# Fitting a minibinder to a START domain-containing protein

A site that mixes oily and charged side chains poses a chemical problem: a binder must cover the nonpolar surface without stranding charges away from water or a partner. The target here, a START domain-containing protein from Gammaproteobacteria, presents such a mixture across its helices and loops.

Target sequence: MRKSLKLLALPLCLLFATSSAQAAKDDDLDELQTKLTNQWTMVKNDQRHNLKTFAKQEDGKRFRSFKVEATLDGDMASFVRMITDFESYKKWSWQVLESKLLKKVSPTEYFFYVTHDAPYGVPDRDIILRMVIEPQSANRPFLTVRFNAVPDYAPERPPYVRMLAEDMSAKITPLPNGKLHVINEGYVDPGGAMPSWSINFVQRNAPYSTLLGMSRRLKQDDLINSQAPLPFAVYNADNLP

Starting minibinder, 77 residues: MRLTEEEVRKRLDEFLAVAPSLSDEEYREAFSRMYKILFGYFIRIAFEEGKLSEEELRMYREFLKAFQENLDRLARE

A model of the two together, with the target as the first chain:
């Protein structure tokens, strides 16, 4: 899950980000303050969950970018139903308190609103997101989804701090035997005054937690057995167009 | 209400003591509450003092173990 994330924040993945040979050398928050290069560096290789995480620091950005690669159990219909059920993001997404649709522009373009639970004494965040989906096609067996923050889409709602940026994308490729390959990468600026190490910790850990939340959600019976209409045609590996 | 270091330590110790006996749903809720307490405190101290104390770093390391357990529970059905 989020913000933000238990996502948010902050236990330092020093223990999770290093090889076992390096664990005794990793000791504190200094690694999260070290500037990375603009090339992807592997942060965690979780073989038990078939999940890898990466980070980089691009010039001109205050915080790290993230990438997570995973193989999940699930099918494309459940995945699309999960991400388009805008009232239910709290079931799988990092630290969500409330989520709701603001506008459906088309079967592949939506604006929605999310609030994220923050640590006590830190104002909760809200974010307005534009989601754009590129469906599968004969030449592209994978689905792409992008999220971008649109902070000016609606007035601010005190006491929430409006998140300033989110640029995230995910590429979902169906695999044989009811599996999905997921690559999720992005960048988030939660707004407000927060130490960079706390945001870098979230960027390191929240995508990992979110992918595990997706994995758990995709196995739940109410989603698997859902009859909710799909906004567009989807295909698994055995019936690609 | 602003918690003292002693109050935060007490809450962390209580959470860690009960955590192994909690169901997955109870653990996730308890973990979320403990996270908010601990990181609210750490962010405040970092803002006010500029760094965390040695005791605060010990609390942080103890919570890191709980963080991994929470991730493992998120991965289960």
């Amino acid at each position: 899950m989020r913000k933000s994330l238990k996502l948010l924040a902050l236990p330092l993945c020093l223990l999770f980000a290093t090889s076992s040979a390096q664990a005794a050398k990793d000791d504190d928050l200094d690694e999260l303050q070290t500037k990375l290069t603009n090339q992807w560096t592997m942060v965690k290789n979780d073989q038990r969950h078939n999940l890898k995480t990466f980070a980089k620091q691009e010039d001109g950005k205050r915080f790290r970018s993230f990438k997570v690669e995973a193989t999940l159990d699930g099918d494309m219909a459940s995945f699309v139903r999960m991400i388009t059920d805008f009232e239910s993001y709290k079931k799988w997404s990092w630290q969500v308190l409330e989520s709701k649709l603001l506008k459906k522009v088309s079967p592949t373009e939506y604006f929605f609103y999310v609030t994220h639970d923050a640590p006590y004494g830190v104002p909760d965040r809200d974010i307005i997101l534009r989601m754009v989906i590129e469906p599968q096609s004969a030449n592209r067996p994978f689905l792409t989804v992008r999220f971008n923050a649109v902070p000016d889409y609606a007035p601010e709602r005190p006491p929430y701090v409006r998140m300033l940026a989110e640029d995230m994308s995910a590429k979902i490729t169906p695999l044989p035997n009811g599996k999905l390959h997921v690559i999720n990468e992005g960048y988030v600026d939660p707004g407000g005054a927060m130490p960079s190490w706390s945001i870098n910790f979230v960027q390191r850990n929240a995508p990992y937690s979110t992918l595990l939340g997706m994995s758990r959600r995709l196995k739940q019976d109410d989603l698997i057995n859902s009859q909710a209409p799909l906004p567009f045609a989807v295909y698994n590996a055995d019936n690609l167009p | 209400m602003r918690l003292t270091e002693e109050e935060v330590r007490k809450r962390l110790d209580e959470f860690l003591a009960v955590a192994p006996s909690l169901s997955d749903e109870e653990y996730r809720e308890a973990f979320s509450r403990m996270y908010k307490i601990l990181f609210g405190y750490f962010i405040r101290i970092a803002f006010e003092e500029g760094k965390l104390s040695e005791e605060e770093l010990r609390m942080y390391r103890e919570f890191l173990k709980a963080f991994q357990e929470n991730l493992d529970r998120l991965a289960r059905e």

Every structure and every effect on binding described here is computed, not measured. In the starting model, binder helix 2 lies against the target loop from D117 to V122, while binder helix 3 meets target L29, H49, N205, Y208 and L212. Each step changes the parent, meaning the best binder so far.

## Step 1: F67→D

Problem: Is predicted binding to the target diminished in the F67→D variant?

Solution: Yes, diminished. In the parent, F67 on helix 3 rests against target N205; with aspartate, the binder cannot be placed reliably. A short, charged side chain probably cannot replace the ring's broad packing surface. The parent stays.

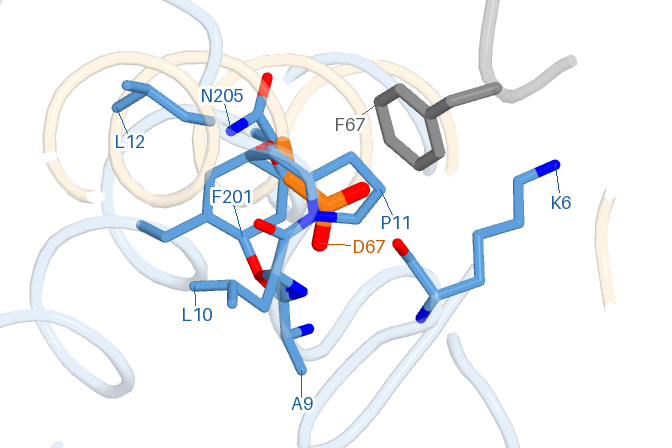
F67→D on the parent's pose, with the old side chain gray, the new one orange and target residues, including F201 and N205, blue. The close-ups each come from a single predicted structure, whose polar contacts are dashed; the discussion ignores those that don't recur across predictions.

## Step 2: G40→F

Problem: Is G40→F expected to impair binding to the target?

Solution: Yes, predicted binding is impaired. G40 on helix 2 only grazes target P119 and Y120, and the variant's pose is uncertain. Glycine may leave room for this loop that a larger residue would crowd. G40 is kept.

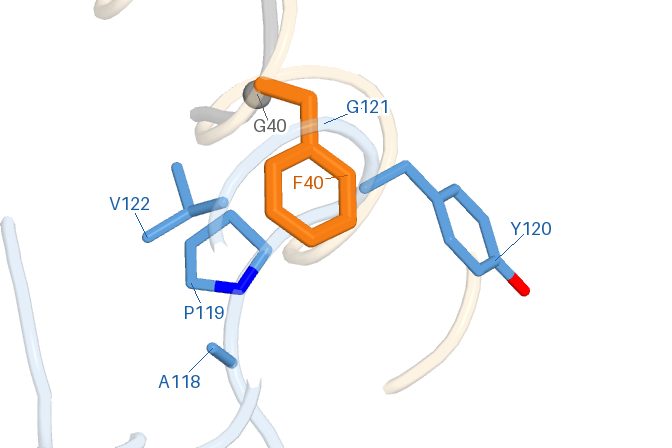
G40→F on the parent's pose, beside target A118 through V122.

## Step 3: G40→Q + D72→Y

Problem: Does G40→Q + D72→Y make the modelled binder stickier to the target?

Solution: No, far less sticky in the model. Binder G40 lightly touches target P119 and Y120, while D72 on helix 3 brushes target R48 and H49. The variant has no dependable pose. Crowding at 40 and loss of charge at 72 are both plausible causes, but this pair cannot separate them. Neither change is kept.

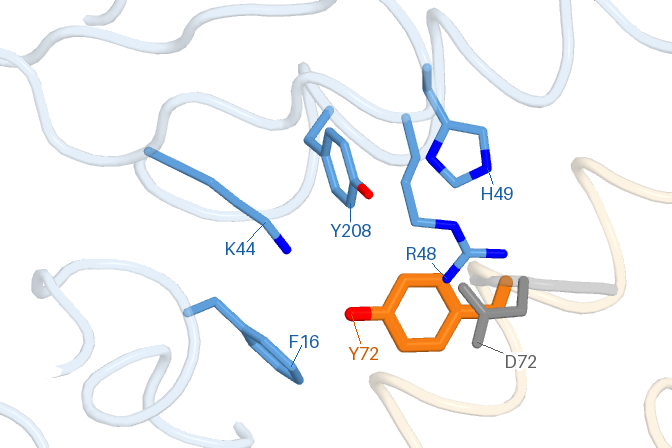
D72→Y on the parent's pose, near target K44, R48, H49 and Y208.

## Step 4: Y35→F + D72→L

Problem: Is computed binding diminished in the Y35→F + D72→L variant?

Solution: Yes, diminished. Y35 on helix 2 packs against target P119, and binder D72 sits at the edge of target R48 and H49. The changes remove a hydroxyl and a carboxylate, leaving a greasier surface whose placement is unclear. Either loss could be responsible, and the parent stays.

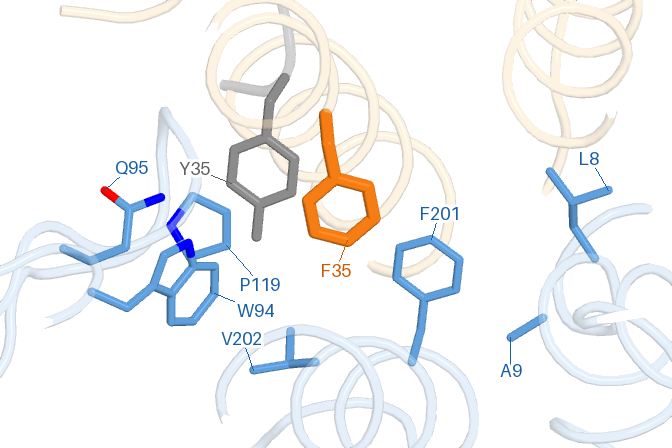
Y35→F with target W94, Q95, P119 and F201.

## Step 5: K36→Y

Problem: Does K36→Y impair predicted binding to the target?

Solution: Yes, severely. K36 on helix 2 lies along target D117, A118, P119 and Y120, forming a salt bridge with D117 and a backbone-to-backbone hydrogen bond with Y120. No trustworthy pose emerges with tyrosine. Lysine seems to suit this loop because it offers both a flexible hydrocarbon stem and a positive tip. K36 is kept.

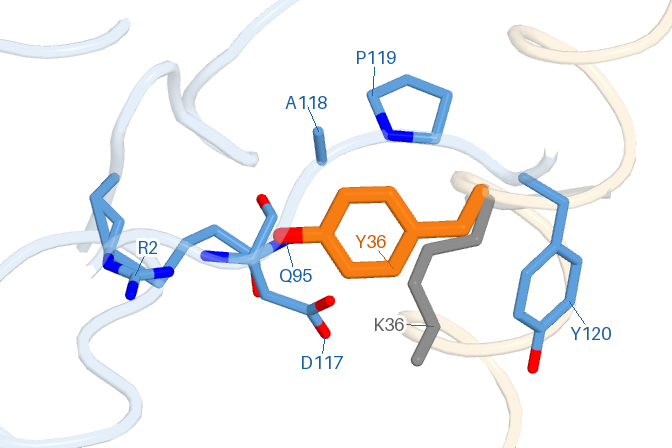
K36→Y on the parent's pose, beside target Q95 and D117 through Y120.

## Step 6: F67→E

Problem: Is F67→E predicted to make the binder stickier?

Solution: No, less sticky. The binder gives up the ring that meets target N205, and its position becomes uncertain. Glutamate reaches farther than aspartate yet also loses, suggesting that the trouble is the charge or the missing ring more than length. F67 stays.

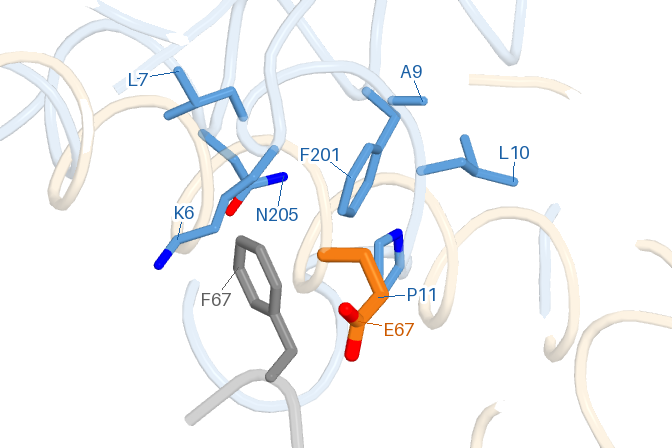
F67→E on the parent's pose, near target F201 and N205.

## Step 7: L74→Q

Problem: Is modelled binding diminished in the L74→Q variant?

Solution: No, it is about the same. L74 on helix 3 scarcely reaches target R216, and glutamine finds no lasting partner. The pose shifts: binder F67 leaves target N205, and binder D72 approaches the like-charged target D46. These contacts do not explain the tie, though position 74 appears peripheral. The parent is retained.

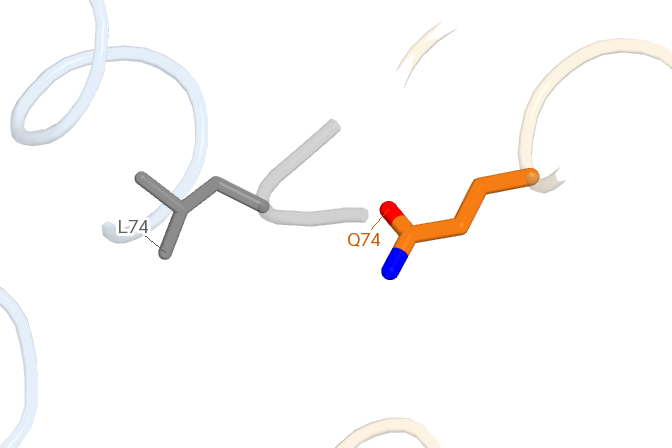
L74→Q, with the parent laid onto the variant's pose.

## Step 8: D72→S

Problem: Does D72→S impair computed binding?

Solution: Yes, it is impaired. Binder D72 makes only glancing contact with target R48 and H49, yet the serine variant has no well-defined pose. Such light contact hardly explains the loss. Attraction to nearby positive charge might, which would also fit the losses in steps 3 and 4. D72 stays.

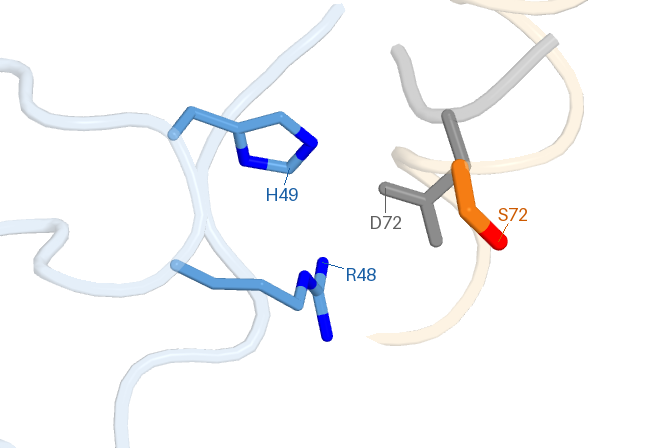
D72→S beside target R48 and H49.

## Step 9: Y35→L + F39→V

Problem: Is Y35→L + F39→V expected to make the binder stickier?

Solution: No, less sticky. Both rings, a turn apart on helix 2, press on target P119; with smaller replacements, the binder's placement is unreliable. Aromatic faces often pair well with proline, so lost packing is a likely cause, although neither change is tested alone. Both rings stay.

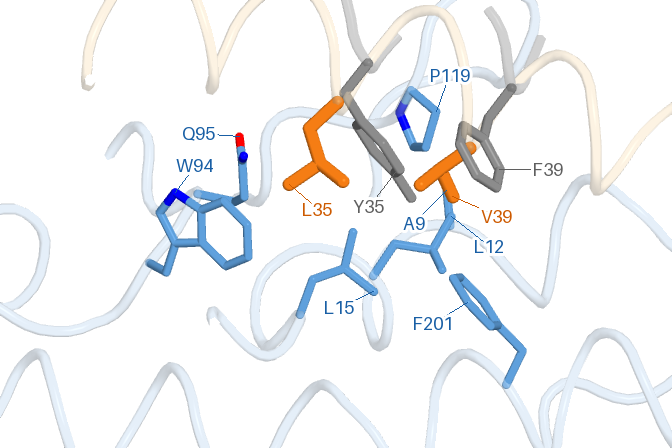
Y35→L + F39→V with target W94, Q95, P119 and F201.

## Step 10: F63→Y + A75→L

Problem: Is predicted binding diminished in the F63→Y + A75→L variant?

Solution: Yes, diminished. On helix 3, F63 has no consistent target contact, while A75 sits against target H49 and L212. The variant's contacts cannot be read with confidence. Leucine may be too bulky, or the added hydroxyl poorly accommodated. Neither change is kept.

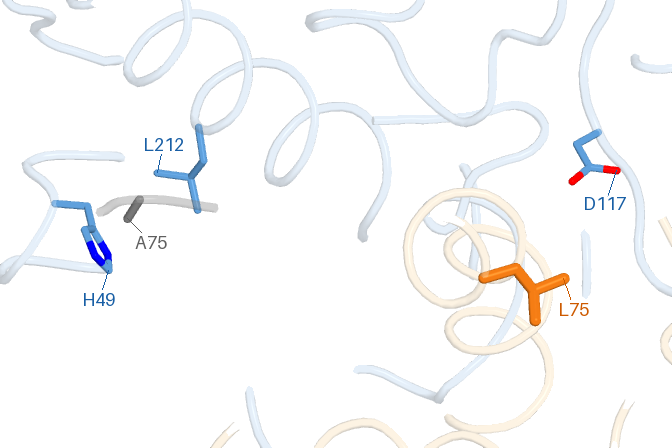
A75→L on the parent's pose, near target H49, D117 and L212.

## Step 11: K51→H + Y60→M

Problem: Does K51→H + Y60→M impair modelled binding?

Solution: No, it improves predicted binding. Binder loop position 51 has no steady target partner before or after. On helix 3, Y60 contacts target L29, whereas M60 lies against target W197. As the pose shifts, binder R61 and L64 meet target L29 and binder F47 reaches target M194, while binder K36 loses target A118.

Flexible methionine may fit the tryptophan well, but the credit belongs to the pair. This variant becomes the parent.

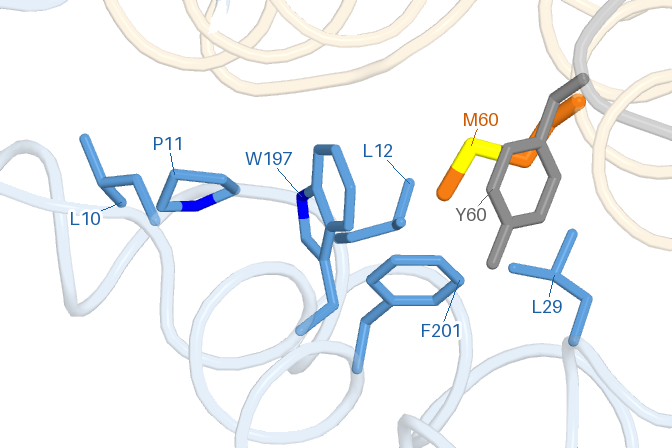
Y60→M with target L29, W197 and F201.

## Step 12: L64→E

Problem: Does L64→E make this parent stickier in the model?

Solution: No, about equally sticky. L64 on helix 3 touches target L29, L32 and F201. Glutamate keeps F201, forms a salt bridge with target R204, and both packs against and hydrogen-bonds to target N205.

The pose moves, pairing binder D24 with target R216 and returning binder K36 to target A118, but pulling binder F47 off target A193, M194 and P195. Gains and losses apparently cancel, and the parent keeps L64.

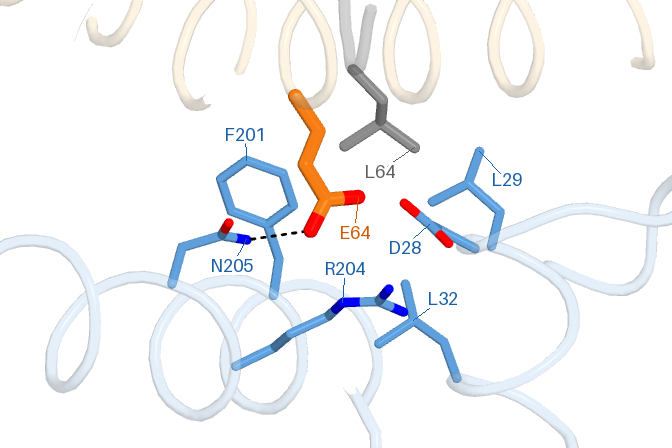
L64→E among target D28, L29, L32, F201, R204 and N205.

## Step 13: D24→Y

Problem: Is computed binding diminished in the D24→Y variant?

Solution: No, it is greatly enhanced. D24 on helix 2 has no stable target contact in the parent, whereas tyrosine lies against target L212 and R216. A ring can cover both a leucine and the flat face of an arginine, which may anchor this end of the helix.

In the shifted pose, binder R28 hydrogen-bonds to the backbone of target K90, binder F31 meets target W94, and binder S32 hydrogen-bonds to target Q95. Meanwhile, binder F47 leaves target M194 and P195, and binder F67 leaves target F201. The variant becomes the parent.

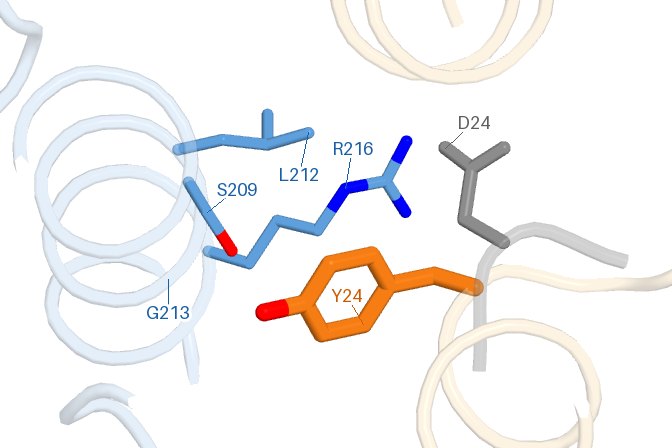
D24→Y near target S209, L212, G213 and R216, with the parent laid onto the new pose.

## Step 14: Y24→D + R76→N

Problem: Is Y24→D + R76→N predicted to impair binding?

Solution: Yes, severely. Binder position 24 lets go of target L212 and R216, and binder F31 and Y35 lose target W94. Binder R28 exchanges its hydrogen bond to target K90 for a place near the like-charged target R216.

On helix 3, R76 packs against target H49 close to the positive target R48; asparagine merely brushes R48. Step 13 points to the lost tyrosine as the likely main cause, while the effect of R76→N alone is unknown. The parent stays.

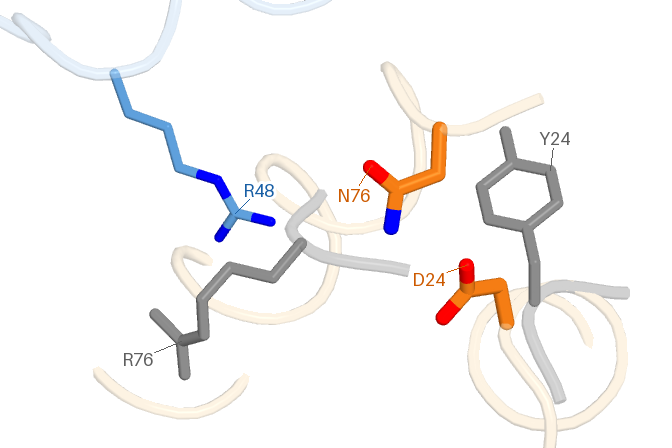
Y24→D + R76→N with target R48, the parent laid onto the new pose.

## Step 15: L64→E

Problem: Is L64→E expected to make the Y24-bearing parent stickier?

Solution: Yes, stickier. Binder L64 contacts target D28, L29, L32 and F201. Glutamate again packs against target F201 and N205, with a salt bridge to R204 and a hydrogen bond to N205. Binder F67 gains target S209 and binder Q68 hydrogen-bonds to target N205, while binder I43 and L57 lose target S198 and L29, respectively.

The parents here and in step 12 differ only at position 24, so Y24 may set a pose in which the polar contacts cost less packing. The change is kept.

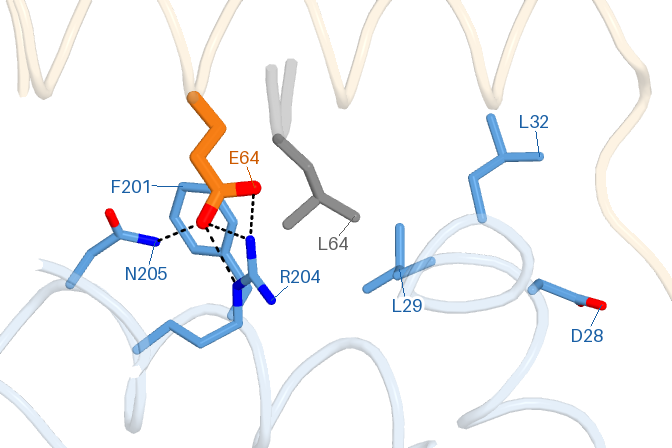
L64→E beside target D28, L29, L32, F201, R204 and N205.

## D24→Y + K51→H + Y60→M + L64→E

The best design overall carries these four changes. Its predicted binding is far better than that of the start, and its interface is modelled with confidence.

Final sequence: MRLTEEEVRKRLDEFLAVAPSLSYEEYREAFSRMYKILFGYFIRIAFEEGHLSEEELRMMREFEKAFQENLDRLARE

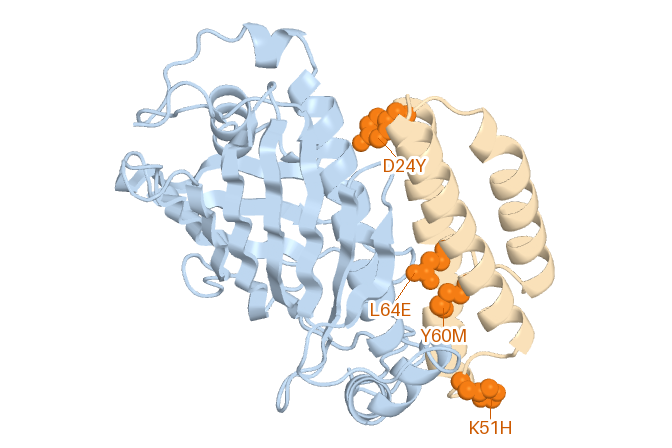
The final complex, with the target pale blue, the binder pale orange and side chains that differ from the start as orange spheres.

## What this target wants from a binder

On binder helix 2, the predictions favor tyrosine at 24 against target L212 and R216, and lysine at 36 paired with target D117. They also favor glycine at 40 and aromatic rings at 35 and 39, taken together, around target P119.

On binder helix 3, they favor phenylalanine at 67 against target W94, N205 and S209, and aspartate at 72, which in the final model forms a salt bridge with target K44 and a hydrogen bond with target Y208. With Y24 present, glutamate at 64 suits target R204 and N205. Methionine at 60, against target W197, is supported only jointly with binder H51.

The predictions argue against acids at 67, bulk at 40, and removing the charge at 36 or 72. They also disfavor shrinking 35 and 39 together, or combining tyrosine at 63 with leucine at 75.